The target is profilin from flowering plants (Mesangiospermae), which may be shown here as a single domain of the protein.

Target sequence, numbered from its first residue: MSWQTYVDEHLLCDIDGQRLTAAAILGHDGAVWAQSDAFPQVKPEEISAIMNDFSEPGSLAPTGLPRRYKIHGYPSFSFKPSPGLTHITGPGGVTIKKTNLSIIIGIYDEPMTPGQCNMVVERLGDYLVEQGF

Starting nanobody, also numbered sequentially from its first residue: QVQLVESGGGLVQAGGSLRLSCAASGLKGRIPFTGWFRQAPGKEREFVAAIYSTGDPTYADSVKGRFTISRDNSKNTQYLQMNSLKPEDTAVYYCAALTPSRNQPHVATLYWGQGTQVTVSS

Predicted structure:
């Protein structure tokens, strides 16, 4: 089974004329299981920060994700109530969903809405959780 | 070519213990993830336990506290120690590994073993 099919066909799919701009599925250790061509490189310390926010919610909110919002610029920041995570930033954002074995990341720009991004990422995440991933 | 071979299954009384082994061959580079899934008759395959290359384990809630996954770095082998076994643990146990594809090294492929039967009698 190839994880690239989940990215190409289930994350980068058309939703009411909109698509994610980039997407990836990573292991909890940051290893890339699959990613889109334009997916930004995520540093190991950024993966650790994401995983820590899932354990201690809110730890990312003051700083945002470093790749897109280099520390101390006008940050977008993340918050999550539970297993899903949604980022709201200037014209776009990112949703990060943790599963048993992976992290699913979807990145979007306007005119895609945060709700559309959440739907795509959460839908795949729920399916993978049901399969034990 | 990658092969995963499970061993250590068998018949055991409730409350007993078994240790499953998964030996891997044909792997290239560092393996990001290895783990165990199980399938009982008439049910879908379910996650049991996994261990990442960092050594961090993850367990399904139904086995937490009873099962322990470990890895022998020198032998490309992982183990599942199953204690306090219950009849509902009866299933075929499959070893799994996620590793970069030989032809597309930026794409990870999930490999499965043939399975080993575990039967827990009451």
């Amino acid at each position: 089974m190839s994880w690239q099919t989940y990215v190409d066909e289930h994350l980068l799919c058309d939703i009411d004329g909109q698509r994610l701009t980039a997407a990836a599925i990573l292991g909890h250790d940051g290893a890339v299981w699959a990613q889109s061509d334009a997916f930004p490189q995520v540093k190991p310390e950024e993966i650790s920060a994401i995983m820590n926010d899932f354990s201690e919610p809110g730890s990312l909110a003051p700083t945002g994700l470093p790749r897109r919002y280099k520390i101390h610029g006008y940050p977008s920041f993340s918050f999550k109530p539970s297993p899903g995570l949604t980022h709201i930033t200037g014209p776009g954002g990112v949703t990060i969903k943790k599963t048993n074995l992976s992290i699913i990341i979807g990145i979007y720009d306007e005119p895609m809405t945060p709700g559309q991004c959440n739907m795509v990422v959460e839908r795949l995440g729920d399916y993978l959780v049901e399969q034990g991933f | 070519q990658v092969q995963l071979v499970e061993s250590g299954g068998g018949l055991v009384q409730a409350g007993g213990s078994l240790r499953l082994s998964c030996a891997a061959s044909g792997l290239k580079g560092r393996i990001p993830f290895t783990g165990w899934f199980r399938q009982a008759p008439g049910k879908e395959r379910e996650f049991v336990a996994a261990i990442y290359s960092t050594g961090d384990p993850t367990y399904a809630d139904s086995v937490k506290g009873r099962f322990t996954i470990s890895r022998d770095n020198s032998k490309n082998t992982q183990y599942l120690q199953m204690n306090s076994l219950k009849p509902e643990d009866t299933a075929v146990y499959y070893c799994a590994a996620l590793t970069p594809s030989r032809n597309q090294p930026h794409v990870a492929t999930l490999y499965w073993g043939q399975g080993t039967q575990v039967t827990v009698s009451s």

Nothing here was measured in a laboratory: the structures were computed, and each mutation's effect was called from how a structure prediction model rated the interface.

The first mutant carried p.Leu98Tyr, in the nanobody's CDR3 loop. Its predicted effect was negative, so the starting design remained the template. In that template, the binder's Leu98 packed against two aromatic residues of the target, Trp3 and Trp33. The model found no reliable placement for the tyrosine mutant, so its new contacts cannot be read. A plausible inference is that tyrosine, larger than leucine and carrying a polar hydroxyl, suits this greasy spot between the tryptophans less well.

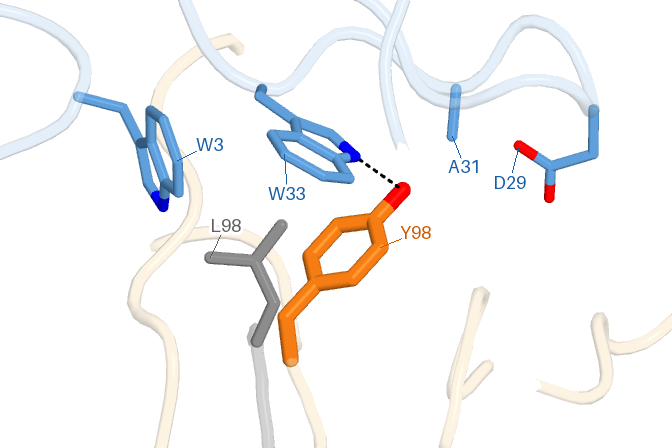
Close-up of p.Leu98Tyr, with the old side chain in gray, the new one in orange and target residues Trp3, Asp29, Ala31 and Trp33 in blue. Dashes in these pictures mark polar contacts in a single prediction; the text goes by what most predictions agree on, which may be fewer bonds.

The next mutant carried p.Leu110Phe, towards the end of CDR3. It underperformed the template in silico, and the starting design was kept. The binder's Leu110 had rested on the target's Phe133, near the end of the target chain. Phenylalanine could in principle have offered that residue a ring-to-ring contact, but the mutant's pose was too uncertain to show whether it did. The extra bulk may have been hard to accommodate, though this is only an inference.

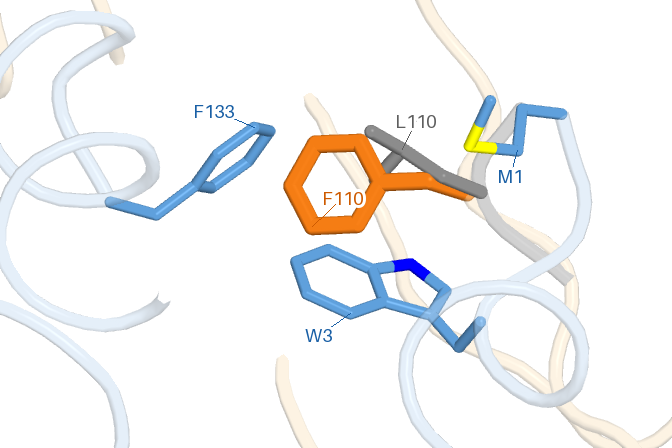
Close-up of p.Leu110Phe, with target residues Met1, Trp3 and Phe133.

A double mutant followed, p.Phe33Ile/p.Ala50Tyr, pairing a CDR1 position with one in CDR2. Together the mutations ranked worse than the template, which was left unchanged. Both positions face the target's Leu101: the binder's Phe33 packed against it, while Ala50 came only marginally close. One mutation trimmed a large side chain and the other enlarged a tiny one. Without a dependable pose for the mutant, and with both changes made together, the loss cannot be assigned to either. Crowding by the new tyrosine is one possible cause.

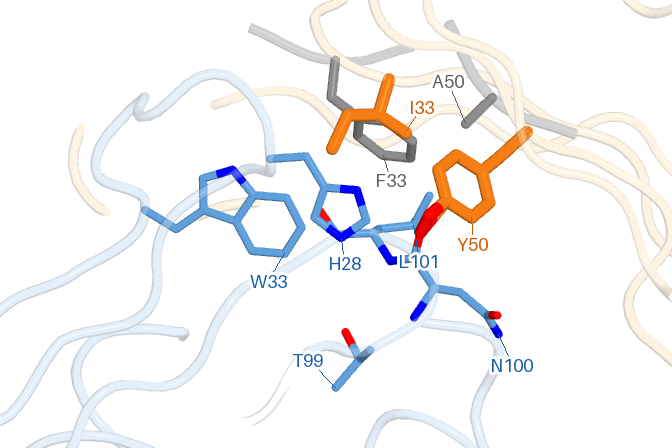
Close-up of p.Phe33Ile/p.Ala50Tyr, with target residues His28, Trp33, Thr99, Asn100 and Leu101.

In the next mutant, p.Thr54Tyr placed an aromatic residue in CDR2. The predicted effect was negative, and the starting design stayed in place as the template. The binder's Thr54 had made only a glancing contact with the target's Asp29, so there seemed to be little to lose and perhaps something to gain from a longer side chain. The model could not place the mutant with confidence, however, and the contacts do not explain the result. A bulky ring may simply have fitted poorly here.

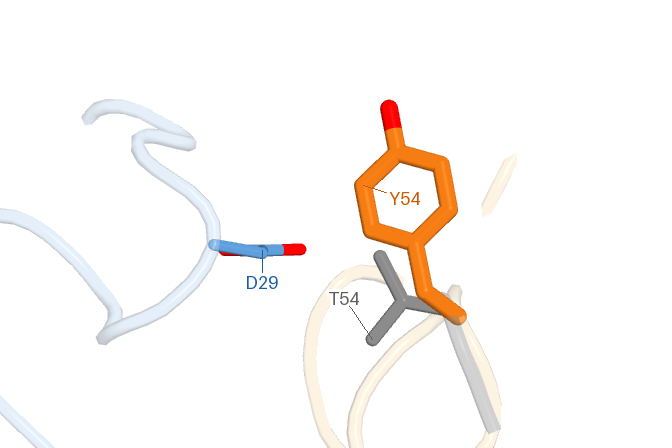
Close-up of p.Thr54Tyr, with the mutant laid onto the template's pose and target residue Asp29 shown.

The mutation p.Tyr52Arg, also in CDR2, came next. The mutant ranked worse, and the template did not change. The binder's Tyr52 was a busy residue: it packed against the target's His28 and Asp29, and its side chain hydrogen-bonded to the backbone of the target's Leu101. Arginine's positive charge might have been expected to suit the negatively charged Asp29, yet the model gave no trustworthy pose in which to look for such a pairing. The likely inference is that charge did not make up for losing tyrosine's aromatic ring.

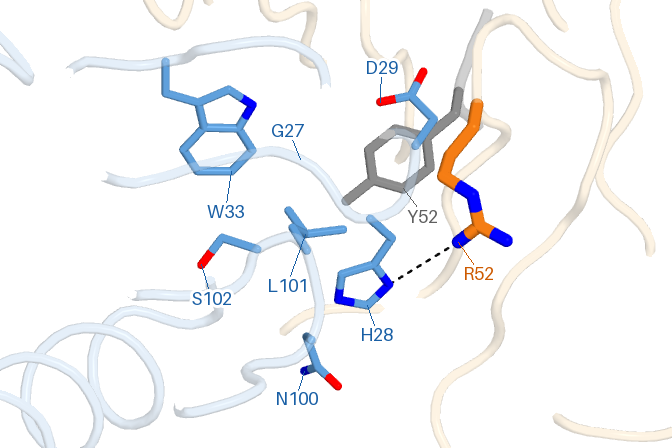
Close-up of p.Tyr52Arg, with target residues Gly27, His28, Asp29, Trp33, Asn100, Leu101 and Ser102.

Another double mutant combined p.Phe33Leu in CDR1 with p.Thr58Asn in CDR2. This pair outperformed the template in silico and became the new template. The binder's Leu33 kept the contact with the target's Leu101 that Phe33 had made, and added one with the target's Trp33. The binder's Thr58 had made no lasting contact with the target; Asn58 packed against Leu101, and its side chain hydrogen-bonded to the backbone of the target's Asn100. Nearby, the binder's Phe47 gained contact with Asn100, Ala50 now packed against Leu101, and the side chain of Tyr52 formed a hydrogen bond to the backbone of His28. Asparagine's polar amide plausibly suits an exposed stretch of backbone, but the two mutations arrived together and the gain belongs to the pair.

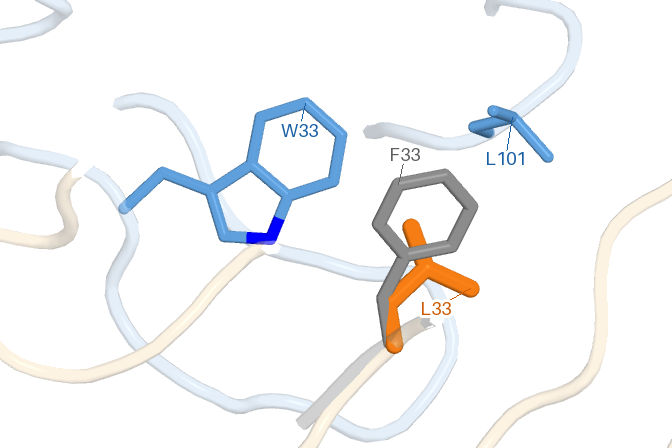
Close-up of p.Phe33Leu from the double mutant, with target residues Trp33 and Leu101.

On this new template, p.Ala50Arg was tried in CDR2. The predicted effect was strongly negative, and the mutation was not carried forward. The binder's Ala50 is small and, in the current template, packed directly against the target's Leu101. Arginine is long and positively charged, and the mutant had no pose firm enough to interpret. It is reasonable to infer that a tight, hydrophobic contact of this kind has little room for such a side chain, and nothing obvious to offer its charge.

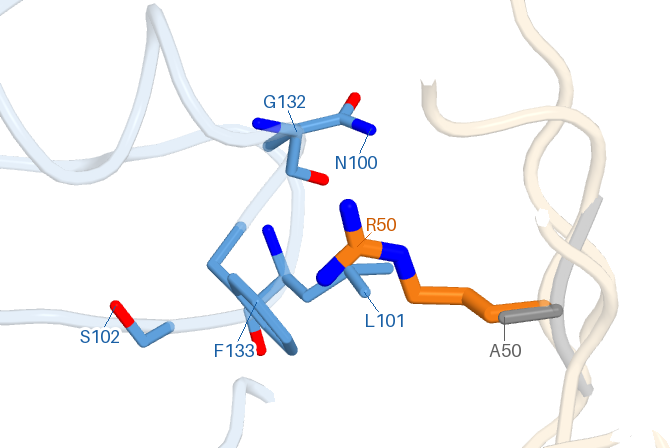
Close-up of p.Ala50Arg, with the mutant laid onto the template's pose and target residues Asn100, Leu101, Ser102, Gly132 and Phe133.

The same position was then changed to an uncharged residue, p.Ala50Phe. This mutant too ranked far worse, leaving the template as it was. Phenylalanine is hydrophobic, like the target's Leu101 that it would face, so a mismatch in polarity is not an obvious explanation. What it shares with arginine is size. The mutant's placement was again unreliable, but the two results together suggest that bulk itself is the problem at binder position 50.

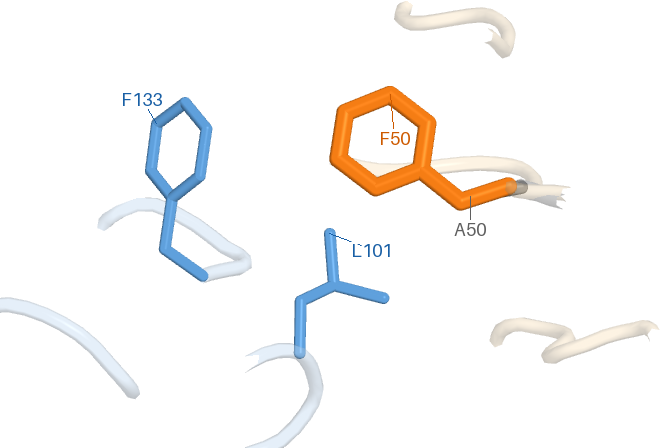
Close-up of p.Ala50Phe, with the mutant laid onto the template's pose and target residues Leu101 and Phe133.

Attention then returned to the end of CDR3 with p.Leu110Thr. The mutant outperformed the template by a large margin in silico and replaced it. The leucine's packing against the target's Phe133 disappeared. In its place, the binder's Thr110 formed a backbone-to-backbone hydrogen bond with the target's Met1 and another hydrogen bond with Trp3. The neighbouring Ala108 of the binder also gained a backbone-to-backbone hydrogen bond with Trp3, while the bond from Tyr52 to the backbone of His28 was lost. The inference is that a smaller, polar side chain suits this spot better than a purely greasy one.

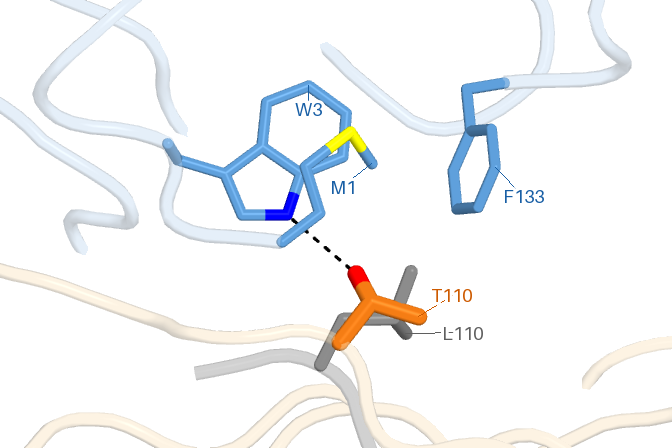
Close-up of p.Leu110Thr, with target residues Met1, Trp3 and Phe133.

With Thr110 in the template, position 98 of CDR3 was revisited as p.Leu98Phe. The mutant ranked far worse and was set aside. The binder's Leu98 still packed against the target's Trp3 and Trp33, and an aromatic residue might have seemed a natural partner for two tryptophans. The model offered no dependable pose for it. Since phenylalanine lacks tyrosine's hydroxyl, the poor showing of both suggests that the size of the ring, more than its polarity, is what this site tolerates badly.

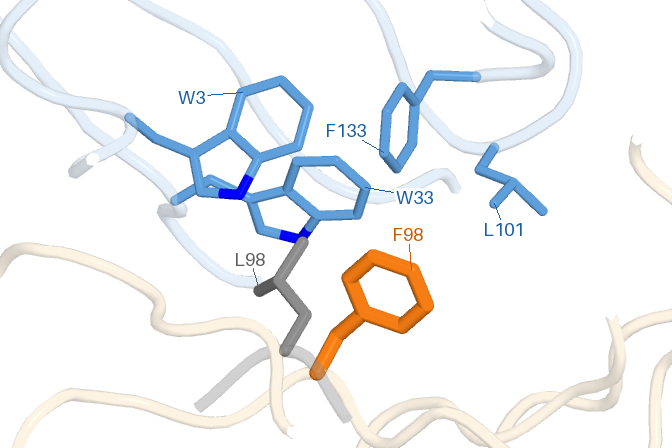
Close-up of p.Leu98Phe, with target residues Trp3, Trp33, Leu101 and Phe133.

The mutation p.Pro105Gln changed a CDR3 residue that had no lasting contact with the target. Its predicted effect was strongly negative, and the template was retained. Glutamine made no steady contact either, yet the whole binding pose shifted. The binder's Leu33 now reached the target's Phe133, and Leu98 packed against Leu128 and hydrogen-bonded to Trp3 through its backbone. In exchange, the binder's Phe47 lost Asn100 and Gly132, and Tyr52 lost His28. Direct contacts at position 105 cannot explain the drop; proline's rigidity may help to hold the loop in shape, but that is an inference.

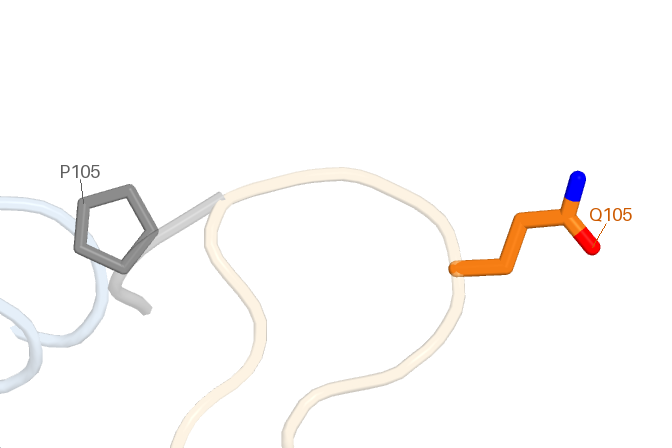
Close-up of p.Pro105Gln, with the old binder laid onto the new pose and no target residue close enough to be drawn.

Next door in CDR3, p.His106Ile was tested. It ranked about level with the template, which was therefore kept. The binder's His106 had only grazed the target's Trp33. Isoleucine appeared far better connected: it packed against the target's Trp3, Tyr6, Gln131 and Phe133, and formed a backbone-to-backbone hydrogen bond with Met1. A hydrophobic side chain is a sensible match for the aromatic residues in that group. Even so, the added contacts brought no predicted advantage, and nothing in the modelled interface shows why.

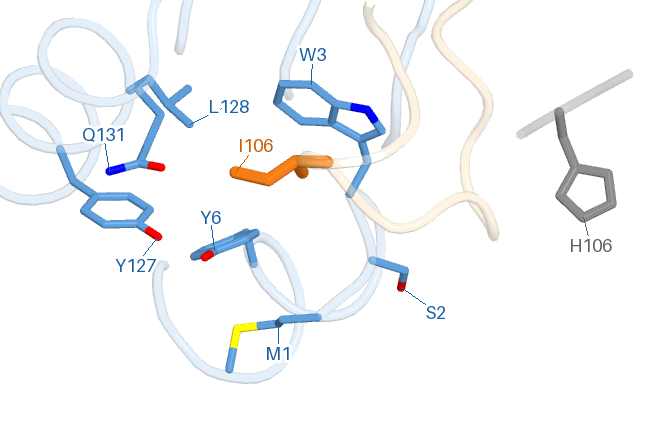
Close-up of p.His106Ile, with the old binder laid onto the new pose and target residues Met1, Ser2, Trp3, Tyr6, Tyr127, Leu128 and Gln131.

The mutation p.Leu33Phe put the original CDR1 residue back into the current template. The mutant underperformed, and Leu33 stayed. Phenylalanine touched the same two target residues as leucine, Trp33 and Leu101. The differences lay around it: the binder's Phe37 gained contact with Leu101 and Thr54 with Asp29, while Tyr52 lost Gly27 and Asn58 lost its packing against Leu101. The larger ring may have nudged these CDR2 contacts out of place. Unlike the earlier double mutant, this comparison isolates position 33, and it favours leucine over phenylalanine in this template.

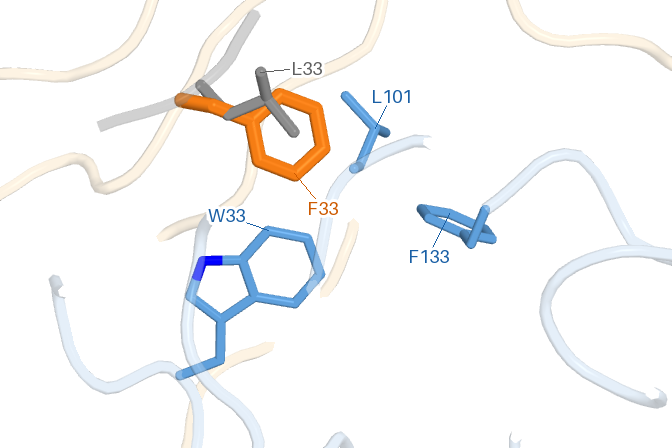
Close-up of p.Leu33Phe, with target residues Trp33, Leu101 and Phe133.

A further double mutant joined p.Tyr52Arg in CDR2 with p.Thr110Asn in CDR3. It ranked far worse, and neither mutation was kept. In the template, the binder's Tyr52 packed against the target's Gly27, His28 and Asp29 and hydrogen-bonded to the backbone of Leu101, while Thr110 held its hydrogen bonds with Met1 and Trp3. No reliable pose emerged to show what survived. Arginine had already ranked worse at position 52 on its own, which makes it a likely contributor, but the share due to asparagine at position 110 remains unknown.

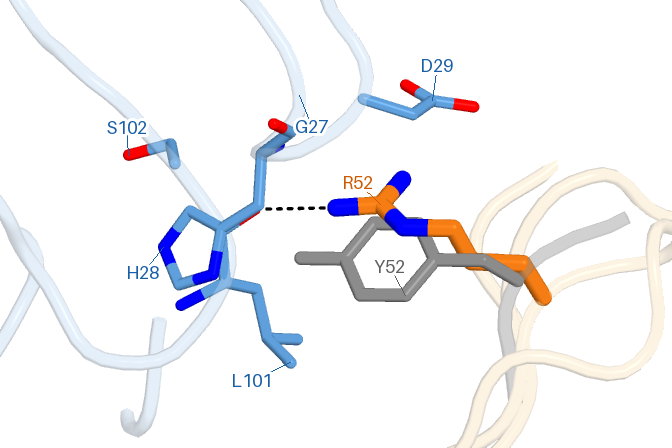
Close-up of p.Tyr52Arg from the double mutant, with target residues Gly27, His28, Asp29, Leu101 and Ser102.

The mutation p.Tyr52Leu tried an uncharged replacement at the same CDR2 position. The predicted effect was again strongly negative, and the template kept its tyrosine. Here the contacts could be read. The binder's Leu52 still packed against the target's Asp29 but lost Gly27, His28 and the hydrogen bond to the backbone of Leu101. Ser53 gained a hydrogen bond to Asp29, while Leu33 lost Trp33 and Asn58 lost its packing against Leu101. The simplest inference is that leucine, with neither a ring nor a hydroxyl, cannot do both of tyrosine's jobs.

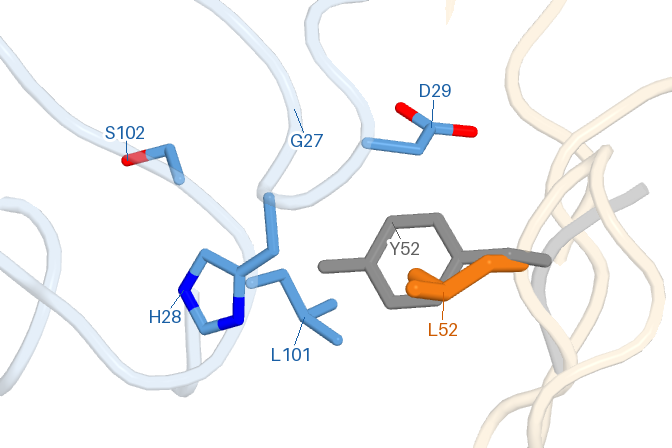
Close-up of p.Tyr52Leu, with target residues Gly27, His28, Asp29, Leu101 and Ser102.

The mutation p.Leu98Ile exchanged one aliphatic CDR3 residue for another of the same size. The mutant ranked better than the template and took its place. The binder's Ile98 kept the contacts with the target's Trp3 and Trp33 and added one with Phe133, which Thr110 now touched as well. Isoleucine stays hydrophobic without the bulk of a ring, and its slightly different shape may account for the extra contact.

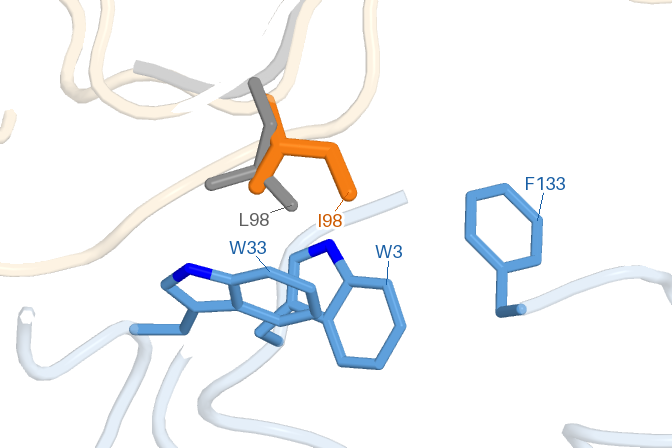
Close-up of p.Leu98Ile, with target residues Trp3, Trp33 and Phe133.

That mutant was the best design overall. It carries p.Phe33Leu/p.Thr58Asn/p.Leu98Ile/p.Leu110Thr, ranked far better than the starting nanobody, and has a confidently predicted interface.

Final design: QVQLVESGGGLVQAGGSLRLSCAASGLKGRIPLTGWFRQAPGKEREFVAAIYSTGDPNYADSVKGRFTISRDNSKNTQYLQMNSLKPEDTAVYYCAAITPSRNQPHVATTYWGQGTQVTVSS

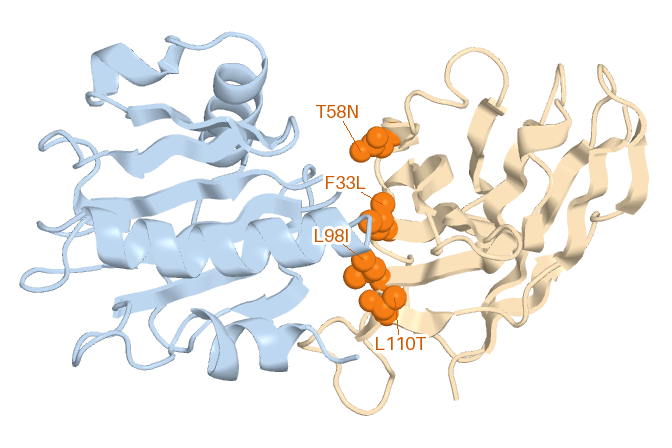
The whole final complex, with the target in pale blue, the binder in pale orange and the side chains that differ from the start as orange spheres.

For this face of profilin, the predictions favor a binder that meets a largely hydrophobic and aromatic surface with compact side chains, and adds hydrogen bonds around it. At position 98, against the target's Trp3 and Trp33, they favor an aliphatic residue, isoleucine over leucine, and disfavor phenylalanine and tyrosine. At position 33, leucine is preferred to phenylalanine; isoleucine was seen only alongside a second mutation, so it remains unsettled. Position 50 should stay small, since arginine and phenylalanine both ranked far worse there.

Position 52 calls for tyrosine, which combines packing near the target's His28 and Asp29 with a hydrogen bond to the backbone of Leu101. Neither arginine nor leucine replaced it successfully. Threonine is strongly favored at position 110, beside the target's Met1 and Trp3, over leucine, which in turn ranked above phenylalanine. Asparagine at position 58 is promising for its predicted contacts with Asn100 and Leu101, but its benefit was never separated from that of Leu33.

The predictions also advise against tyrosine at position 54 and against replacing Pro105 with glutamine, even though proline itself makes no lasting contact. Position 106 teaches a related caution: isoleucine there gained many contacts without ranking any better. Counting contacts is therefore not enough; a mutation also has to suit the pose that the rest of the interface depends on.